Side-chain swaps in a minibinder against a bacterial aminopyrimidine aminohydrolase

The target is aminopyrimidine aminohydrolase, a bacterial enzyme. The site addressed here is built mostly from helices and is rich in aromatic and aliphatic side chains, with charged residues scattered among them.

Target sequence: MSFSESAWKAIEPIYKSILEHPFNQELAKGTLAKDRFQFYMKQDSLYLVDFARALAIAASRATNPDDLVLLLDFSKGTIIAERGLHEFYFDFYGIKLDVEKAPGCFTYTNFLISKATHGSYEESLAALLPCFWIYQEVGLHIHKSAGVQNPYQKWIDMYSGEEFQDVVKNAIDLTDRVAKDANNKQLQQMKEAFITSTRLEWMFWDSAYRMENWQPQ

Starting binder, 69 residues: MTAEEKEQKVIRETFLFQMQLRFYFMRAAVKKRKDGGGGESDDEITKKLIKKAREMVKDQKKKLNEILS

The predicted pose of the binder on its target:
């Protein structure tokens, strides 16, 4: 059993909780309040900058140049996407990203950067992998649940196409290759990082649903 | 569609758009790894990606305005 197969089995109950979370249920049903969605979008923009930063830090620790380049390209691509989303939010909604990270976003982004900086390379990859894999699976679930054919058919086709599956497959394959050289202690640390990162994704959606603020103010 | 139904469709389409945008550029990285960029320099690839991002944003705004009309 590969690392990724074992790690996914360990988080299956958490993944079920993610799918059942009111944020994702209401988004799929078309009942999610606009202010909760906008809270999520602002936090997601802040998250993406730090996700790209964590990818770049992990890249600096890569053991071969092809993996180094892949992780740097993922980091750059994330920033290009974030800037596109930032411009879209301002132009379409008239919204400025004038918010601080809520506790859920703060905890998640600091966890990723901490693992990328202070953890081992294999731990950093395991911490980053749910950001690709869980997010893809949730996206697929929401698309299928929305049931709208024409706008979503191109997205469904792209999402299930070989090239799109290659993104998550490459992230899985990289992590599994590195895990093959890991000892039992390192594998346990990787699994704990993967589980914790998956919990933090749930907490990110939960923070947006509650429109979480810091206490005390 | 009611105004509320239009708003909910815009919300769902915006959520899906941020996914499309994110994964599009990660997919470009995977393709570059596979084929070495098809003979293009890294600078040429980056310029094309930035132009594509602007195009995708423009198309999405048009799509959402059609939903709201």
């Amino acid at each position: 059993m590969s690392f990724s197969e074992s790690a996914w089995k360990a988080i299956e109950p958490i993944y079920k909780s993610i799918l059942e979370h009111p944020f994702n249920q209401e988004l799929a049903k078309g009942t999610l309040a606009k202010d909760r969605f906008q809270f999520y979008m602002k936090q997601d923009s802040l998250y993406l900058v730090d996700f790209a930063r964590a990818l770049a830090i992990a890249a600096s620790r890569a053991t071969n140049p092809d993996d180094l380049v892949l992780l740097l390209d993922f980091s750059k691509g994330t920033i290009i996407a974030e800037r596109g989303l930032h411009e879209f939010y301002f132009d379409f909604y008239g919204i400025k990203l004038d918010v601080e990270k809520a506790p859920g976003c703060f905890t998640y982004t600091n966890f990723l950067i901490s693992k990328a900086t202070h953890g081992s390379y294999e731990e950093s990859l395991a911490a980053l992998l749910p950001c690709f894999w869980i997010y893809q699976e949730v996206g697929l679930h929401i698309h299928k649940s929305a049931g709208v054919q024409n706008p979503y058919q191109k997205w469904i086709d792209m999402y299930s196409g070989e090239e799109f599956q290659d993104v998550v497959k490459n992230a899985i394959d990289l992590t599994d290759r590195v895990a093959k050289d890991a000892n039992n202690k390192q594998l346990q640390q990787m699994k704990e990082a993967f589980i914790t990162s998956t919990r933090l994704e749930w907490m990110f959606w939960d923070s947006a649903y509650r429109m979480e603020n810091w206490q005390p103010q | 569609m009611t105004a509320e139904e239009k708003e909910q469709k815009v919300i769902r389409e915006t959520f899906l758009f941020q996914m499309q945008l994110r994964f599009y550029f990660m997919r470009a990285a995977v393709k570059k790894r596979k084929d070495g960029g098809g003979g293009e320099s890294d600078d040429e690839i980056t310029k094309k990606l930035i132009k594509k991002a602007r195009e995708m944003v423009k198309d999405q705004k048009k799509k959402l305005n059609e939903i709201l009309s």

All structures and outcomes described here are predicted by a model, and none has been measured in an experiment.

The binder presents two helices. In the starting design, helix 1 runs from target Lys34 and Phe37, past Tyr135, to Asp73 and Phe74, while helix 2 lies along target Ile80, Phe88 and Phe92. Each variant applies one or more swaps to the running best, initially the starting binder, and is compared with it.

1. Leu49Phe leaves predicted affinity about the same. Leu49, on helix 2, rests against target Ile80, whereas the phenylalanine finds no lasting partner. That contact appears to contribute little, and the starting design remains the running best.

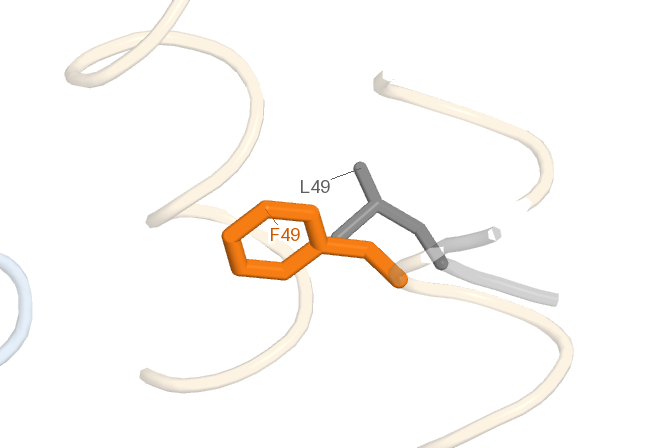
Leu49Phe, with the old binder laid onto the new pose, the old side chain gray and the new one orange; target residues are blue in close-ups, though none is near enough to appear here. These views use one predicted model apiece and draw its polar contacts as dashes; the discussion ignores those that don't recur across predictions.

2. Gln18Met raises predicted affinity. In helix 1, Gln18 touches target Leu85 and hydrogen-bonds to Tyr135. Methionine gives up that bond, keeps Leu85 and reaches target Phe37, Tyr40, Met41 and Asp44. These surroundings are largely hydrophobic, so a flexible nonpolar chain probably fills them better than an amide, which is costly to strip of water. The swap is carried forward.

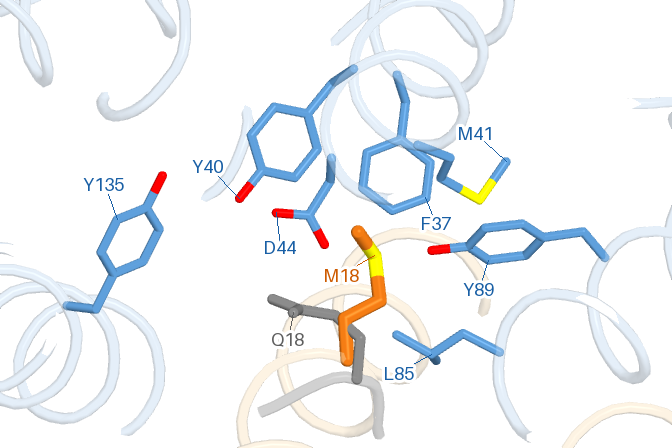
Gln18Met among target Phe37, Tyr40, Met41, Asp44, Leu85 and Tyr135.

3. With Phe15Trp/Ala29Asn/Thr46Ile, predicted affinity is much lower. Trp15 retains the phenylalanine's contacts with target Leu27, Phe37, Tyr40 and Ile142 and adds Gly139. Further along helix 1, Asn29 gains a hydrogen bond to target Asp73. On helix 2, Ile46 loses the threonine's hydrogen bond to target Lys76 and only grazes the surface. Crowding by the larger ring or the missing bond could be responsible, but the three effects cannot be separated. None of these swaps is kept.

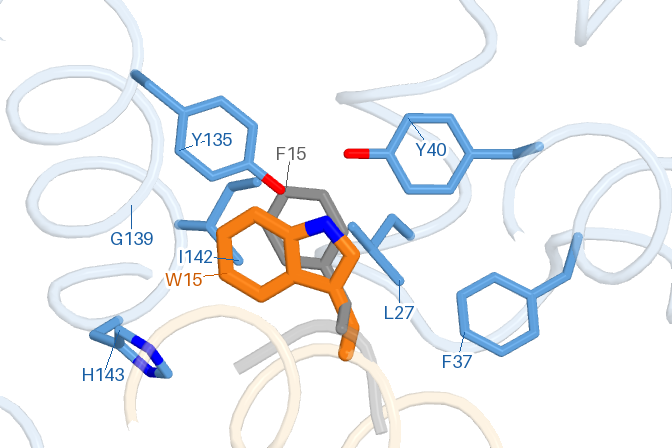
Phe15Trp beside target Leu27, Phe37, Tyr40, Gly139 and Ile142.

4. Leu64Val lowers predicted affinity. Near the end of helix 2, Leu64 spans target Phe88 and Phe92, while the shorter valine reaches only Phe88. Binder Val10 also loses touch with Phe92, and binder Thr14 loses its hydrogen bond to target Tyr93. Leucine's length seems to hold this aromatic corner together, and it stays.

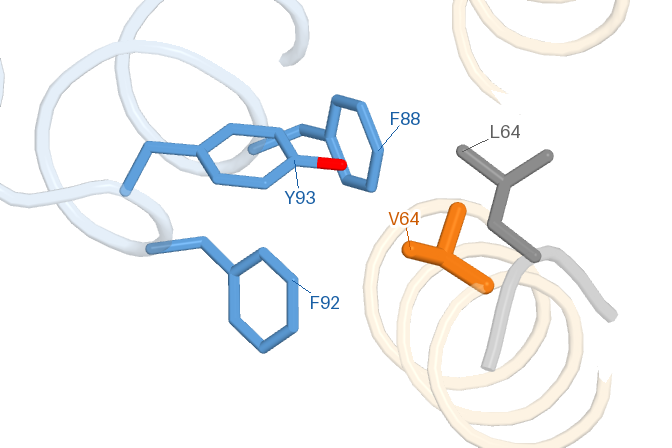
Leu64Val facing target Phe88, Phe92 and Tyr93.

5. Gln60Asp sends predicted affinity much lower. Gln60, a turn earlier on helix 2, lies against target Phe88; aspartate merely brushes Phe88 and Trp155. A short, charged side chain is plausibly a poor neighbour for these rings, and aspartate also favors helices less than glutamine does. The modest change in contacts does not by itself explain so large a drop. Gln60 is retained.

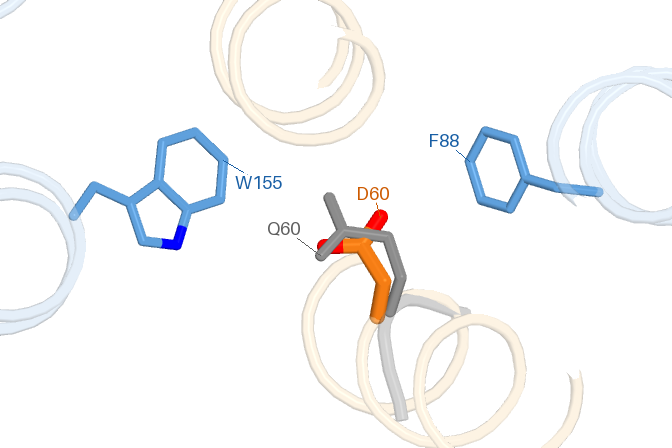
Gln60Asp near target Phe88 and Trp155.

6. For Arg22Tyr, predicted affinity is lower. Arg22, midway along helix 1, contacts target Leu48 and Tyr135, and tyrosine keeps both while adding Phe51. Meanwhile binder Leu21 parts from target Ala81, and binder Phe23 from target Phe132, so the rigid ring may displace its neighbours. It also removes a positive charge near target Asp44, the arginine's salt-bridge partner in the starting design. The running best keeps arginine.

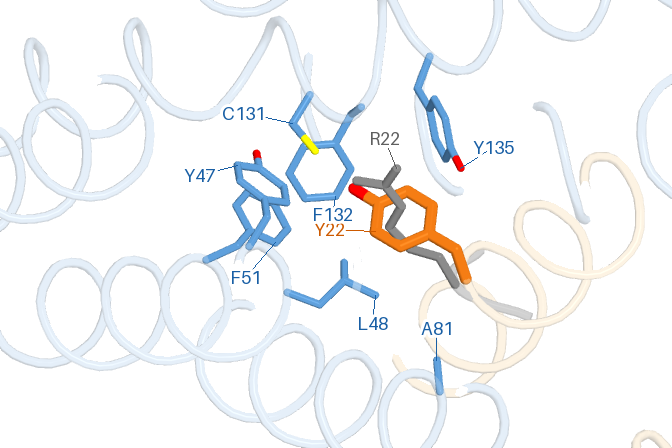
Arg22Tyr surrounded by target Leu48, Phe51, Ala81, Phe132 and Tyr135.

7. Gln8Ser makes little difference to predicted affinity. Early in helix 1, Gln8 sits against a target loop at Gly30 and Thr31 and hydrogen-bonds to the backbone of Thr31 and Leu32. Serine touches only Gly30. The lost bonds may be worth little because water can satisfy the same groups. The swap is not adopted.

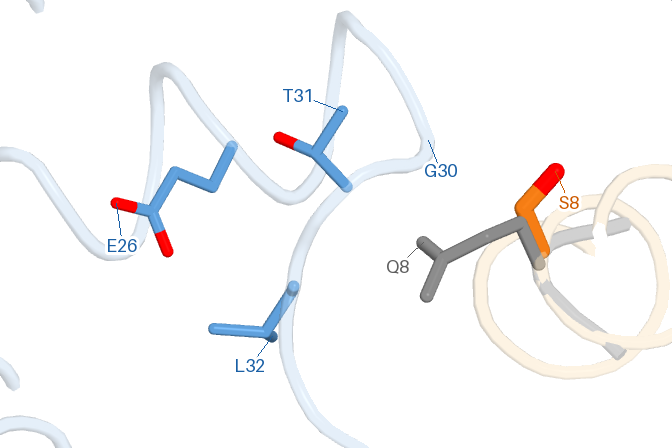
Gln8Ser next to target Gly30, Thr31 and Leu32.

8. Gln20Phe gives higher predicted affinity. Gln20, on helix 1, leans on target Trp155, yet the phenylalanine has no consistent target contact in this variant. Nearby, binder Leu16 gains target Gly139 and binder Met18 gains Tyr89, while binder Phe17 loses Phe88. The contacts offer no clear explanation, although the helix may be seated slightly differently. Phe20 joins Met18 in the running best.

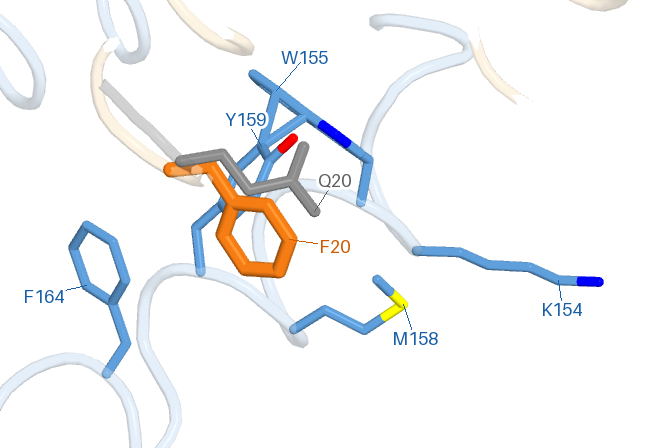
Gln20Phe with target Trp155, Met158, Tyr159 and Phe164.

9. Arg12Leu/Met18Gln/Gln60Phe leaves predicted affinity essentially level. Leu12 touches target Leu27 as the arginine does, and Phe60 keeps the contact with target Phe88. Gln18 trades most of the methionine's broad packing for hydrogen bonds to target Tyr40 and Tyr135. Since methionine is preferred when compared alone in variant 2, the other swaps may be offsetting its loss, but neither is isolated. The running best is unchanged.

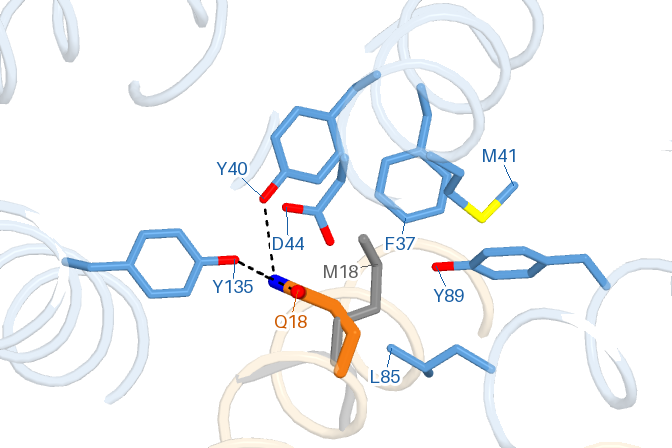
Met18Gln among target Phe37, Tyr40, Met41, Leu85, Tyr89 and Tyr135.

10. After Leu16Thr, predicted affinity is about the same. Leu16, on helix 1, contacts target Gly139 and His143. Threonine loses Gly139 but hydrogen-bonds to His143 and touches target Trp155. The exchange appears even, suggesting that a small polar residue is acceptable here. Leucine stays in the running best.

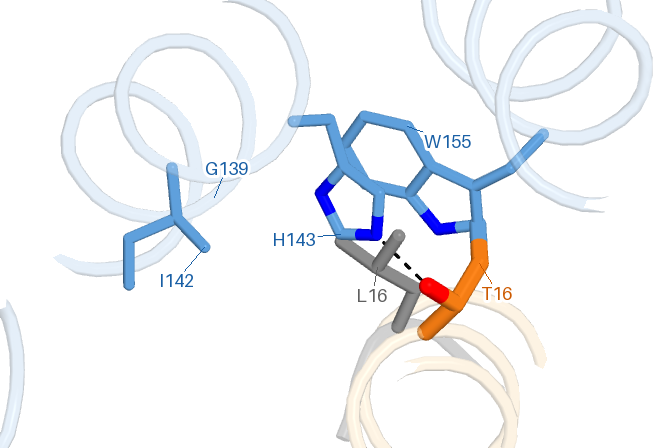
Leu16Thr alongside target Gly139, His143 and Trp155.

11. Glu13Asp has no appreciable effect on predicted affinity. In the running best, Glu13 of helix 1 has no regular partner on the target, while aspartate touches target Tyr152. The charge is conserved and the added contact seems to be worth little, so the swap is left behind.

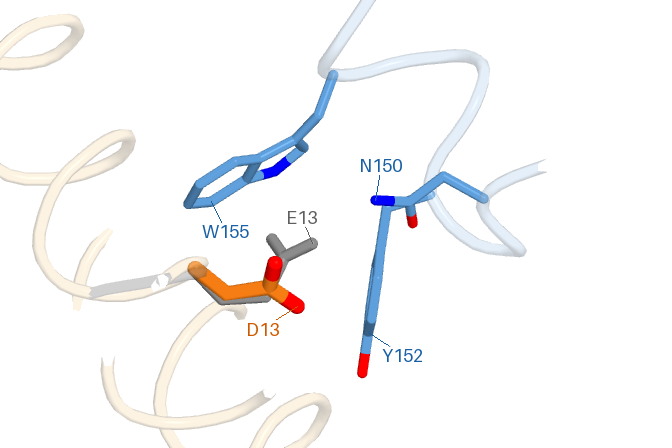
Glu13Asp near target Asn150, Tyr152 and Trp155.

12. Met26Arg brings predicted affinity lower. Met26, on helix 1, occupies a pocket formed by target Phe51, Phe74, Phe132 and Val167. Arginine reaches the same residues and adds a hydrogen bond to target Thr78, but that bond probably cannot repay the cost of burying a charge in such nonpolar surroundings. Methionine is retained.

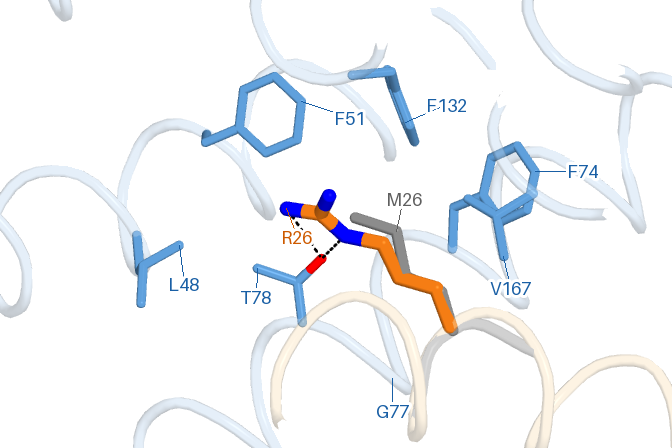
Met26Arg amid target Phe51, Phe74, Thr78, Phe132 and Val167.

13. With Phe17Met, predicted affinity is far lower. Phe17, on helix 1, presses against target Leu85, whereas methionine contacts target Tyr89 and Trp155 instead. Despite some gains elsewhere, binder Thr14, Leu21 and Val57 lose their contacts with target Phe88, Ala81 and Gly84, respectively. The ring may therefore help seat both binder helices against this stretch of the target. Phe17 remains.

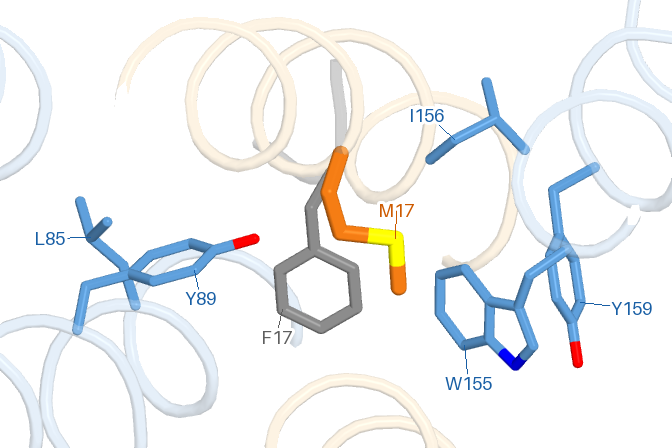
Phe17Met with target Leu85, Tyr89 and Trp155.

14. Phe25Met/Arg27Gly/Ala53Met yields higher predicted affinity. On helix 1, Met25 keeps target Gly77 and Ala81 but lets go of Ile80, and position 27 makes only glancing contact as either arginine or glycine. On helix 2, Ala53 hardly reaches target Ile80, whereas Met53 covers Ile80, Arg83 and Gly84. That added packing is a plausible contributor, though no single swap can be credited. All three are carried forward.

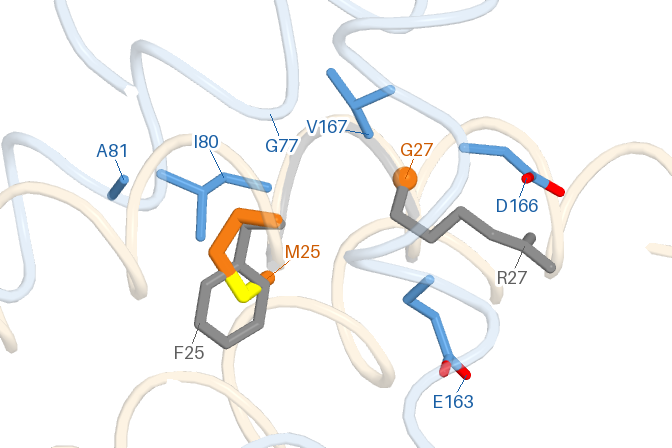
Phe25Met and Arg27Gly with target Gly77, Ile80, Ala81, Glu163 and Val167.

15. Leu16Phe/Phe20Asp/Gln60Phe makes predicted affinity much lower. In the running best, Leu16 touches target His143, Phe20 now lies against target Tyr159 and Phe164, and Gln60 meets target Phe88. The variant cannot be placed reliably on the target, so its contacts are unknown. A carboxylate among aromatic rings at position 20, or extra bulk at 16, could be the cause. Phe60 is a weaker suspect because it is tolerated in variant 9, albeit in different company. These swaps are dropped.

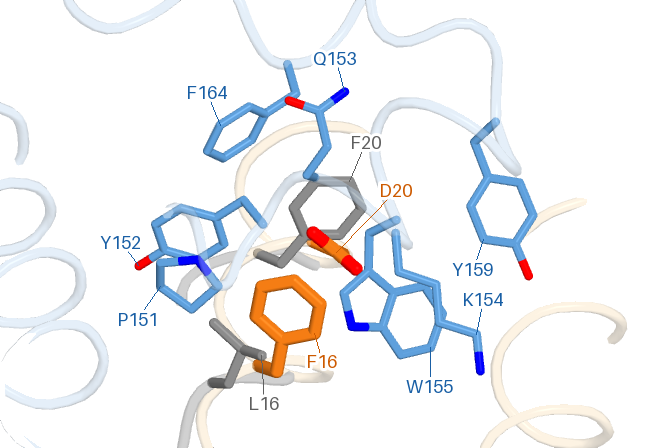
Leu16Phe and Phe20Asp, with the variant laid onto the earlier design's pose, near target Tyr152, Trp155, Tyr159 and Phe164.

The best design overall is variant 14, which carries Gln18Met/Gln20Phe/Phe25Met/Arg27Gly/Ala53Met. Its predicted affinity is much higher than that of the starting binder, and its interface is modelled with confidence.

Final sequence: MTAEEKEQKVIRETFLFMMFLRFYMMGAAVKKRKDGGGGESDDEITKKLIKKMREMVKDQKKKLNEILS

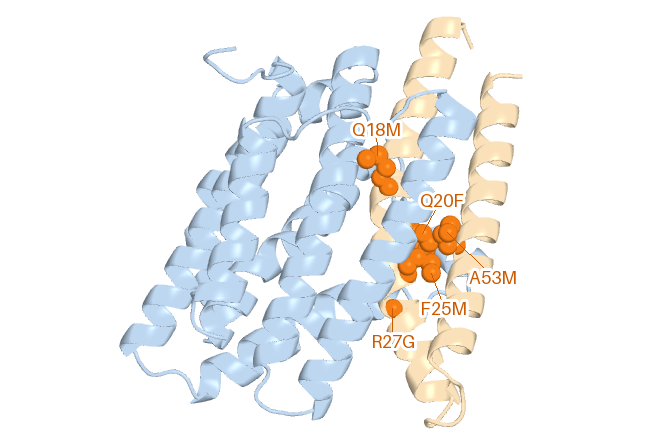
The whole final complex, with the target pale blue, the binder pale orange and the side chains that differ from the start shown as orange spheres.

The predictions favor a binder whose first helix presents a long nonpolar face to this target. Binder Phe15 and Met18 meet the cluster around target Phe37 and Tyr40, binder Phe17 rests on target Leu85, and binder Phe23 and Met26 share the region around target Phe132 and Val167. Flexible methionine suits positions 18 and 26, and phenylalanine suits 17 and 20. At position 22, arginine, which pairs with target Asp44 in the final design, is preferred to tyrosine.

On helix 2, the predictions favor a leucine at 64 long enough to span target Phe88 and Phe92, and an uncharged side chain at 60 that reaches Phe88. Binder Met53 is favored as part of a set with Met25 and Gly27. Binder positions 8, 13, 16 and 49 tolerate the single swaps tried there. The changes to avoid are a buried charge at 26, aspartate at 60, a shorter side chain at 64 and loss of the ring at 17. Larger rings at 15 or 16 and aspartate at 20 also call for caution, although they are tested only in combinations.